# Nanobody replacements against an HPt domain-containing protein

The target is an HPt domain-containing protein from Bacteroidota: MEYTIFKPEYLLSISGGDREIMAEIAGIFGNQVPEFLTGMKNLLKEEKYPELGLLAHKAKGSVTVLGMDETAKMLKEFELLAKGGEQKERYEGFIAVFEADSARVMEEVNDYLGKNI

The starting nanobody, numbered sequentially along its chain: QVQLQESGGGLVQAGDSLRLSCTTSGSISGIISVGWFRQAPGEEREFGASIGRNGNTNYADSVKGRFTISRDNAKNTVYLQMNSLKAEDTAVYYCAAYVLLPDLDFILKVYWGQGTQVTVSS

Backbone model:
Amino acid sequence: MEYTIFKPEYLLSISGGDREIMAEIAGIFGNQVPEFLTGMKNLLKEEKYPELGLLAHKAKGSVTVLGMDETAKMLKEFELLAKGGEQKERYEGFIAVFEADSARVMEEVNDYLGKNI
Amino acid sequence: QVQLQESGGGLVQAGDSLRLSCTTSGSISGIISVGWFRQAPGEEREFGASIGRNGNTNYADSVKGRFTISRDNAKNTVYLQMNSLKAEDTAVYYCAAYVLLPDLDFILKVYWGQGTQVTVSS
Repeated sequence: MEYTIFKPEYLLSISGGDREIMAEIAGIFGNQVPEFLTGMKNLLKEEKYPELGLLAHKAKGSVTVLGMDETAKMLKEFELLAKGGEQKERYEGFIAVFEADSARVMEEVNDYLGKNI
Repeated sequence: QVQLQESGGGLVQAGDSLRLSCTTSGSISGIISVGWFRQAPGEEREFGASIGRNGNTNYADSVKGRFTISRDNAKNTVYLQMNSLKAEDTAVYYCAAYVLLPDLDFILKVYWGQGTQVTVSS
């Protein structure tokens, strides 16, 4: 499987290459994604833009652990725009990219961990 | 809270060996791994080696075969044995301890030591 989003270098460094540690980290991320998505969608519907920006900031921290560099850049842009209440028409798009990238990275990480068993 | 204390740095000649130590204290039961990073002047902090709770190790390509990471659980100490040192290994070496924090803010908390200088002269 070709990896387009997942970059294993940071995960390897923080785990020592321990598959059980890497799987635990991936599991935590997988549990966080639905909470981020639900929170982002609710905050957008409620027009709570500063809070939406803060949540994008938190999501950026989590995607960084899996080396999702382009997703992190997108989430930084989303954070800054949402904190300023600017370009609101783009917010659904940012959330959709985060959702798609997170689903794909979970496939890539699971494939990576399966090959190293 | 985790505290880390590095030791063992110094001035050595190219080709020499040096052993760094990282002693952890505080709330250490939650540590999943300990790693060594280094930072040369004007450069970003670079991964060197790490050892996981279960004893697995990982090395950057630049140090693989020359550096060995190991752990003494009785002393809460992680060692970095550095052999065949080169001038390019000159850096401040930092140890880091990783703790999992499964909440919305972080997957991971990283605790850093103060760093120890390693200088390799030619």

Every structure and binding outcome described here is a computational prediction, not a measurement.

## The target's helical face and its rim

The first candidate makes the replacement D103→G in CDR3, where the binder's backbone hydrogen-bonds to target Q32. Does it improve on the starting sequence, which serves as the parent? No, predicted binding is neither better nor worse, so the parent sequence stays. G103 only grazes Q32, and binder D105 stops packing against target K58. The aspartate appears dispensable.

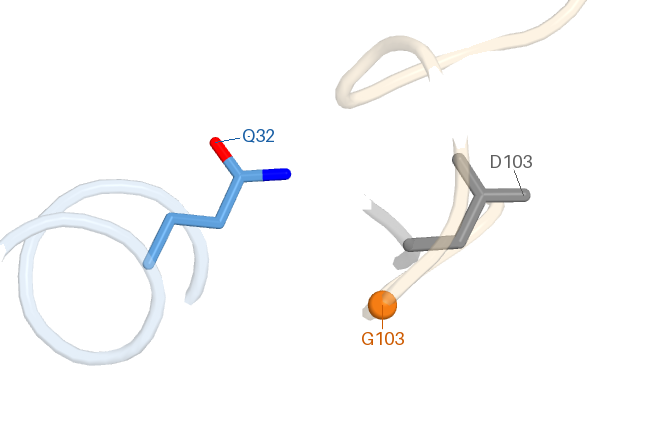
D103→G beside target Q32, with the old side chain gray, the new one orange and target residues blue. Here and below, any dashes link polar atoms that lie close in one sampled model; only those that persist from model to model count as bonds in the text.

Binder L100 rests on target E24, I25 and I28, and binder L104 on target F36. Does a candidate with L100→Y and L104→P bind less well than the parent sequence? Yes, far less well by prediction, and no reliable pose emerges. Tyrosine may crowd the helix surface, or proline may distort CDR3, but their effects cannot be separated.

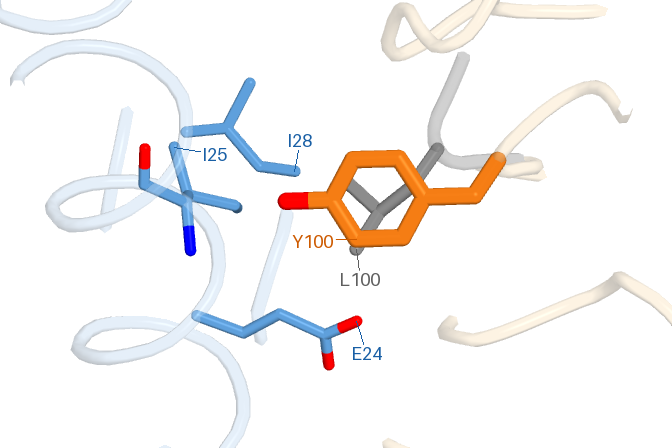
L100→Y, laid onto the parent's pose, with target E24, I25 and I28.

In CDR1, I32 packs against target I21, while G52 in CDR2 brushes target S15, G16 and I21. Were the binder to carry I32→M and G52→L, how would it fare? Likely far worse than the parent sequence. The model cannot place it with confidence, and either replacement could be responsible.

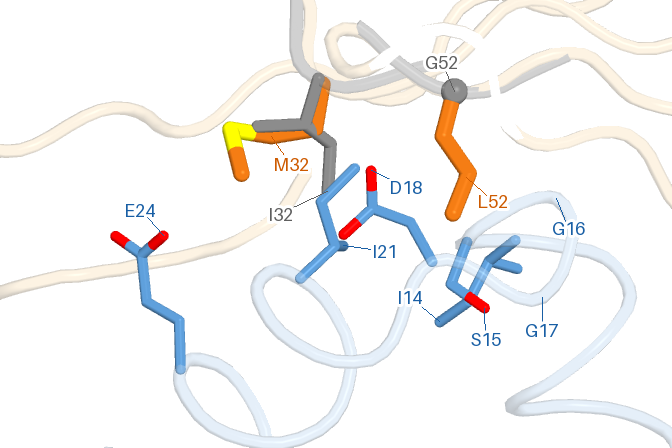
I32→M and G52→L, laid onto the parent's pose, near target S15, G16 and I21.

The next candidate combines Y98→R, L100→Y and D105→I in CDR3. Y98 lies against target I14, L100 covers target E24, I25 and I28, and D105 forms a salt bridge with target K58. Might it be expected to bind more poorly? Yes, much poorer binding is expected, with no dependable pose. Placing a charge beside I14, enlarging L100 and removing an ion pair are all plausible costs.

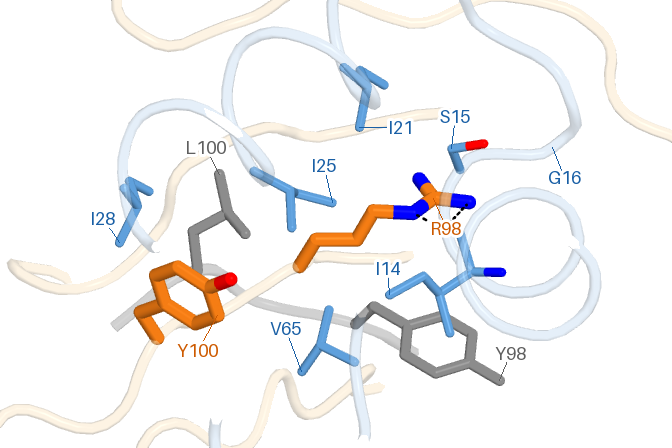
Y98→R and L100→Y with target I14, I25 and I28.

Binder P102 packs against target I28, and binder D105 pairs with target K58. Are P102→S and D105→E likely to hurt the interaction? No, it probably stays the same, and the parent sequence is kept. S102 makes no lasting contact, while E105 lies against K58 without the salt bridge. Neither the proline's packing nor that ion pair seems essential.

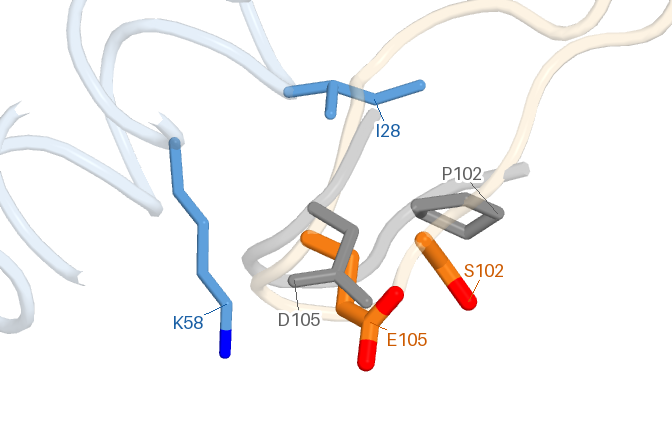
D105→E and P102→S with target I28 and K58.

T57 in CDR2 hydrogen-bonds to target G16, backbone to backbone, and I107 in CDR3 nestles among target I28, F29, S62 and V65. Does a candidate with T57→N and I107→N retain less affinity? Yes, it is predicted to retain less. N57 keeps the backbone bond, but N107 loses steady contact. Binder F106 moves onto target I28, Q32 and S62, while binder L100 leaves target I25 and binder P102 leaves target I28. A polar amide in a largely hydrophobic site is the likelier cause, though it is not tested alone.

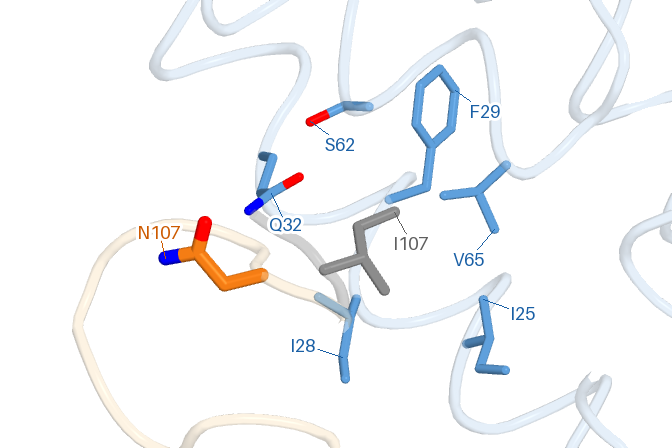
I107→N with target I28, F29, S62 and V65.

## Around target residues S13 to I28

S33 in CDR1 hydrogen-bonds to the backbone of target I14 and packs against target S15. Does S33→R improve binding? No, the prediction is a large regression, without a trustworthy pose. Serine's short reach suggests that the chains lie close here, leaving arginine little room and no equivalent hydrogen bond.

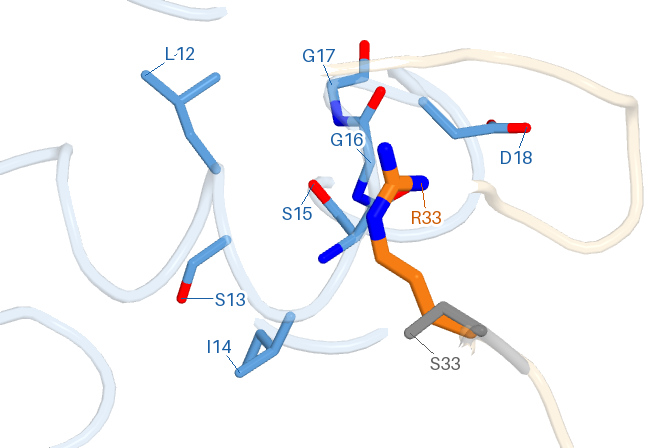
S33→R, laid onto the parent's pose, with target I14, S15 and G16.

P102→H replaces the CDR3 proline that sits on target I28. Does this candidate bind less well than the parent sequence? No, it is modelled to bind just as well, and it is not adopted. H102 only skims target E24. Binder I107 gains contact with target Q32, while binder D105 loses its packing on target K58. Position 102 again looks tolerant.

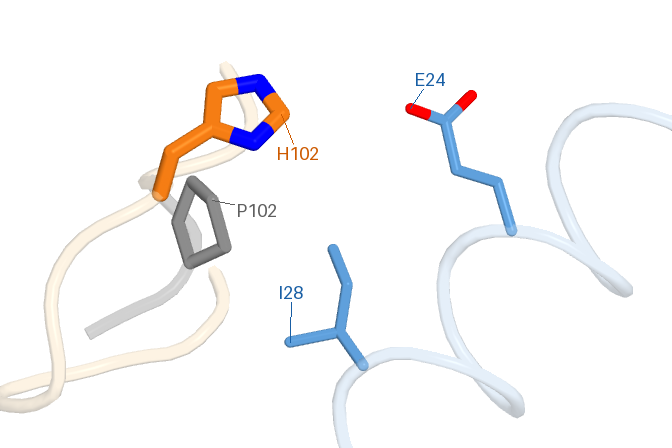
P102→H with target E24 and I28.

Binder G52 has only glancing contact with target S15, G16 and I21. How would the binder fare with G52→Y? Likely on par with the parent sequence, which stays. Y52 hydrogen-bonds to the backbone of target S13 and packs on I14, S15 and G16. Binder N56 also gains a bond to target G16, and binder L104 reaches target Q32. However, binder S33 loses its bond to target I14, and binder F47 and S50 lose their packing and bond, respectively, with target S13. Gains and losses seem to cancel. Since a tyrosine fits, bulk at 52 alone is a poor explanation for the earlier leucine candidate.

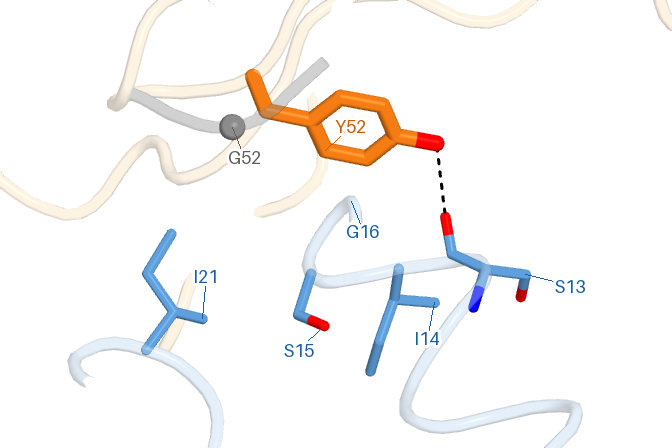
G52→Y with target S13, I14, S15 and G16.

R53 in CDR2 leans on target I21. Might R53→Y be expected to weaken binding? Yes, far poorer binding is expected, and the pose becomes uncertain. The contacts do not explain so large a drop, though a flexible, positive side chain may suit the acidic surroundings of target E20 and E24.

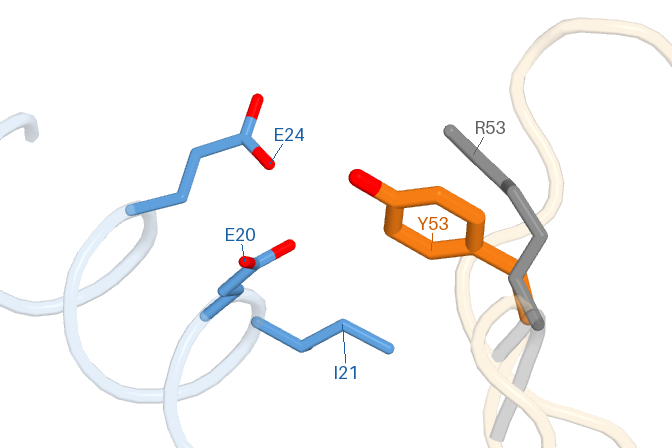
R53→Y with target E20, I21 and E24.

In CDR3, Y98 covers target I14, P102 touches target I28, and the backbone of D103 bonds to target Q32. Are Y98→S, P102→V and D103→P likely to harm the interaction? Yes, probably severely, as no convincing pose is found. Position 102 tolerates other replacements, so suspicion falls more on the lost aromatic ring or on a proline restricting the backbone at 103.

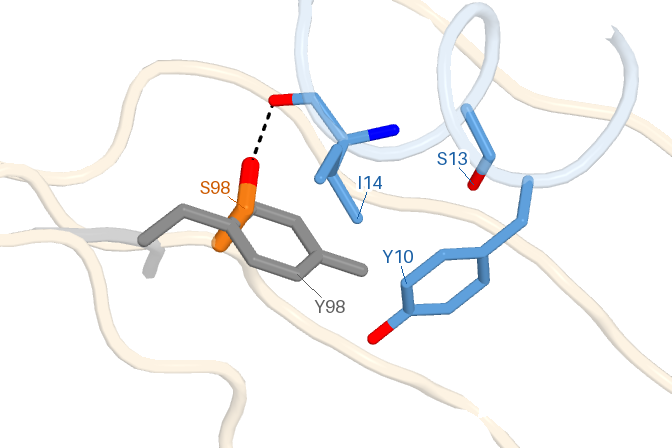
Y98→S with target Y10, S13 and I14.

Y98→W enlarges the binder's ring over target I14. Does this candidate retain less affinity than the parent sequence? Yes, it retains less in the prediction. W98 still packs on I14, and binder I107 gains target Q32, but binder L100, P102 and I107 lose target I25, I28 and V65, respectively. The larger ring probably shifts CDR3 out of its seat.

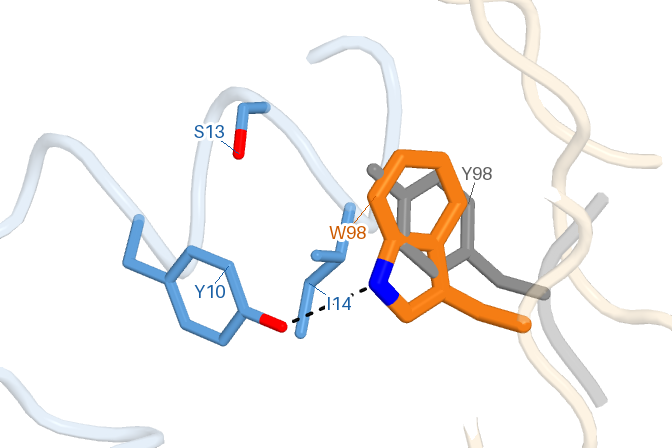
Y98→W with target Y10, S13 and I14.

In CDR1, I32 meets target I21, while S33 bonds to the backbone of target I14 and touches S15. Do I32→S and S33→F bring an improvement? No, a large regression is computed, with no settled pose. This fits the idea that 33 needs a small hydrogen-bonding residue, although losing the isoleucine may also contribute.

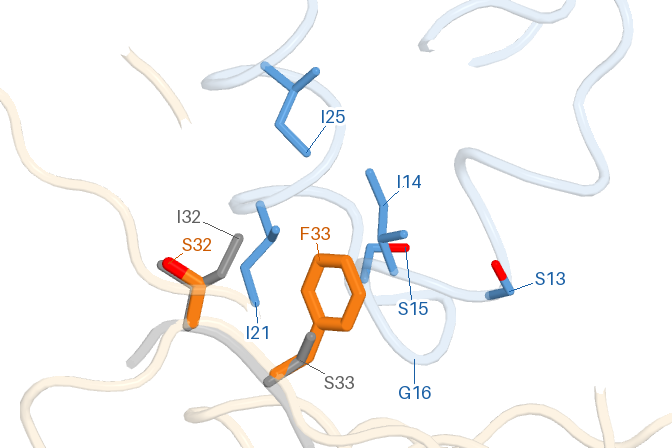
S33→F and I32→S, laid onto the parent's pose, with target I14, S15 and I21.

## The CDR3 stretch near target Q32

Binder F106 makes only faint contact with target Q32. Does F106→A bind less well? No, it is predicted to bind better, and this candidate becomes the parent sequence. A106 is just as distant from Q32, but binder L108 now reaches target V65. Removing a bulky ring that does little at the interface may let the loop settle closer.

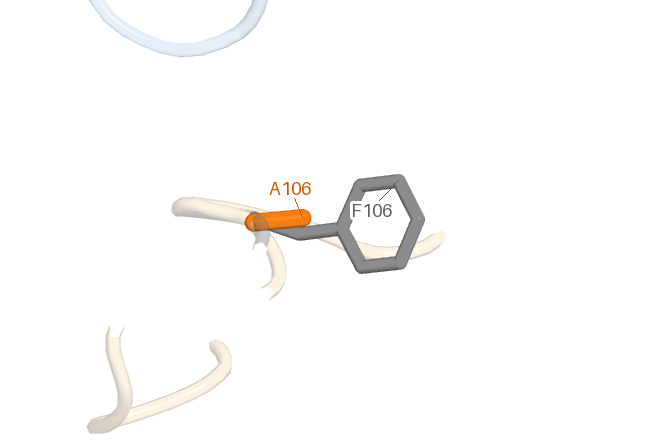
F106→A, with no target residue close enough to be drawn.

In this parent, binder I32 touches target I21, binder L104 lies on target Q32, E35 and F36, and binder I107 sits among target I28, F29, S62 and V65. How would a candidate with I32→W, L104→F and I107→Q fare? Likely far worse, and its placement is unreliable. A polar amide at 107 is again a suspect, but either new ring could also be at fault.

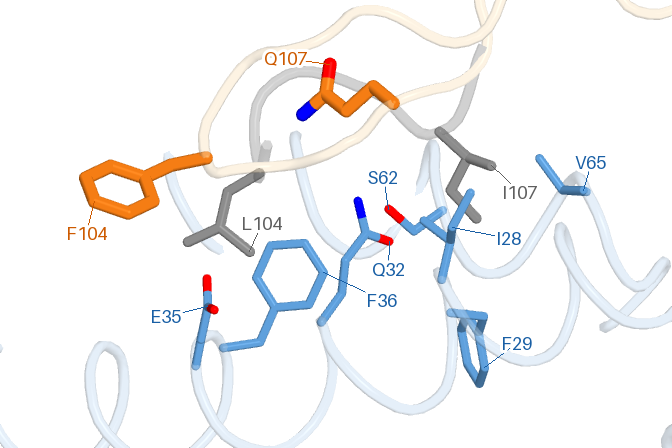
I107→Q and L104→F with target I28, F29, F36 and V65.

L104→K replaces the binder's leucine on target Q32, E35 and F36. Might poorer binding be expected? No, it should be similar, and the parent sequence is unchanged. K104 only brushes these residues, which suggests that the leucine's packing contributes modestly.

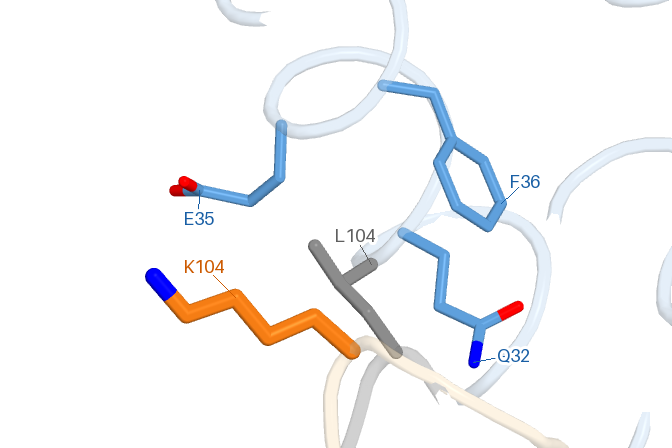
L104→K with target Q32, E35 and F36.

## The target's G16 loop and adjoining helices

N56 in CDR2 rests against target D18. Is N56→S likely to hurt the interaction? No, it should help, and the replacement joins F106→A in the parent sequence. S56 still touches D18. Binder R53 trades its packing on target I21 for a backbone hydrogen bond to D18, binder N54 loses its bond to target E20, and binder I107 gains target I25. The shorter side chain may let CDR2 fit more snugly around D18.

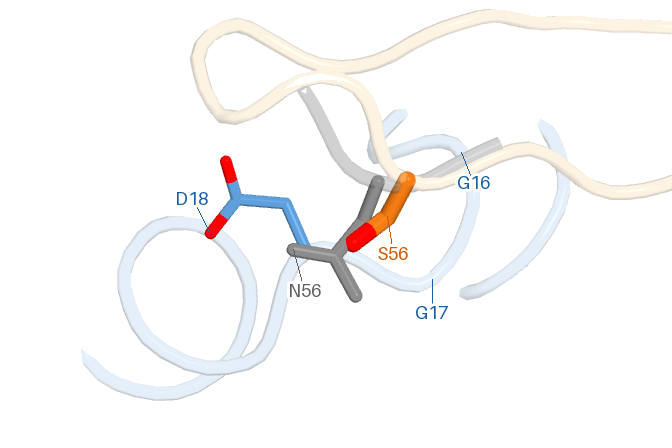
N56→S with target G16, G17 and D18.

Binder N58 now packs on target L12 and G16, the backbone of binder D103 bonds to target Q32, and binder D105 pairs with target K58. Does a candidate with N58→Y, D103→G and D105→E retain less affinity? No, it is predicted to hold more, and all three replacements are carried forward. Y58 spreads across target L12, S13 and G16. G103 keeps the backbone bond to Q32, and E105 makes one too, in place of the salt bridge. The tyrosine's broad surface is a plausible source of the gain, since the other two appeared in neutral candidates earlier, but it is not isolated.

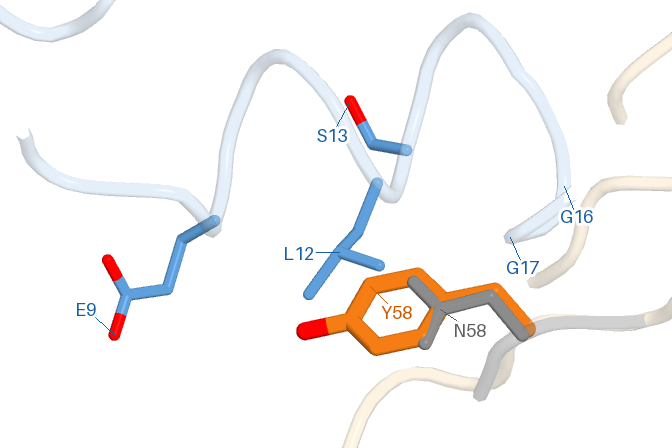
N58→Y with target L12, S13 and G16.

In the current parent, binder L101 grazes target I28 and binder P102 has no consistent contact. Do L101→R and P102→R improve binding? Yes, an improvement is predicted, and both are kept. R102 forms a salt bridge with target E24 and packs on I28, while R101 only skims I28 and Q32. Binder L104 exchanges target Q32 for L55, the backbone of binder E105 bonds to target S62, and binder A106 meets target G61. Charge pairing at 102 is the most visible explanation, though R101 and the loop's rearrangement may share the credit.

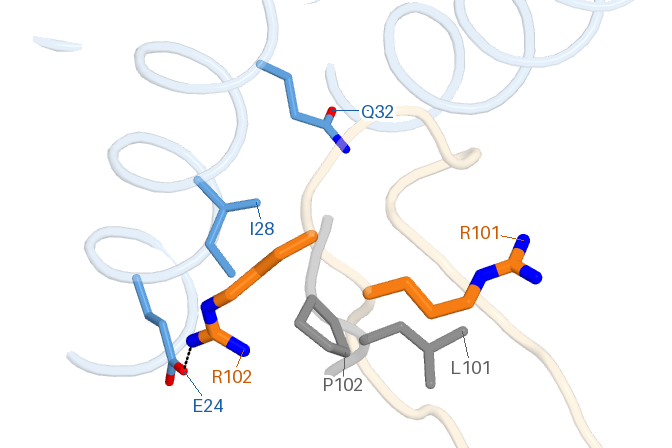
P102→R and L101→R with target E24, I28 and Q32.

This candidate is the best overall. It carries N56→S, N58→Y, L101→R, P102→R, D103→G, D105→E and F106→A, and is predicted, with a confident pose, to bind far better than the starting nanobody.

Its sequence is: QVQLQESGGGLVQAGDSLRLSCTTSGSISGIISVGWFRQAPGEEREFGASIGRNGSTYYADSVKGRFTISRDNAKNTVYLQMNSLKAEDTAVYYCAAYVLRRGLEAILKVYWGQGTQVTVSS

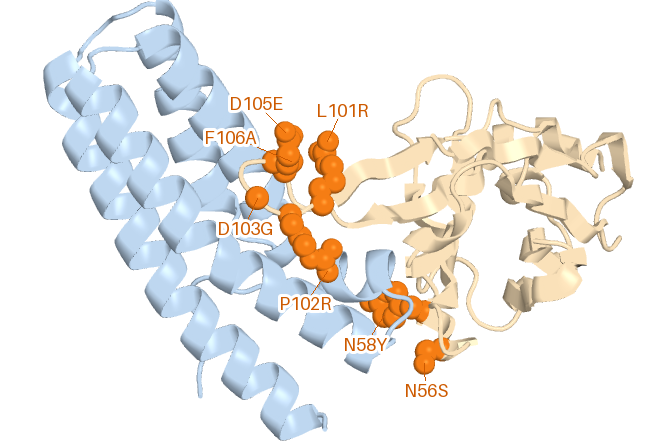
The whole final complex, with the target pale blue, the binder pale orange and side chains that differ from the start as orange spheres.

## What this target wants from a binder

The predictions favor hydrophobic CDR3 side chains on the target's helices: binder Y98 on I14, L100 on I25 and I28, I107 among I25, I28, F29 and V65, and L108 on Y10, I14 and V65. At the rim, the best model pairs binder R102 with target E24 and binder E105 with target K58, although the latter pairing appears optional. Position 106 does better as alanine than as phenylalanine, while 102, 103 and 104 tolerate some variety.

Along the target's S13 to D18 stretch, the predictions favor close hydrogen bonding from binder S33, S50, R53, N54 and T57, with a small serine at 56 and probably a tyrosine at 58.

They disfavor a large side chain at binder position 33, tyrosine at 53 and tryptophan at 98. Polar amides at 107, tyrosine at 100, proline at 103 or 104 and replacements of I32 also warrant caution, though these are seen only in combination with other changes.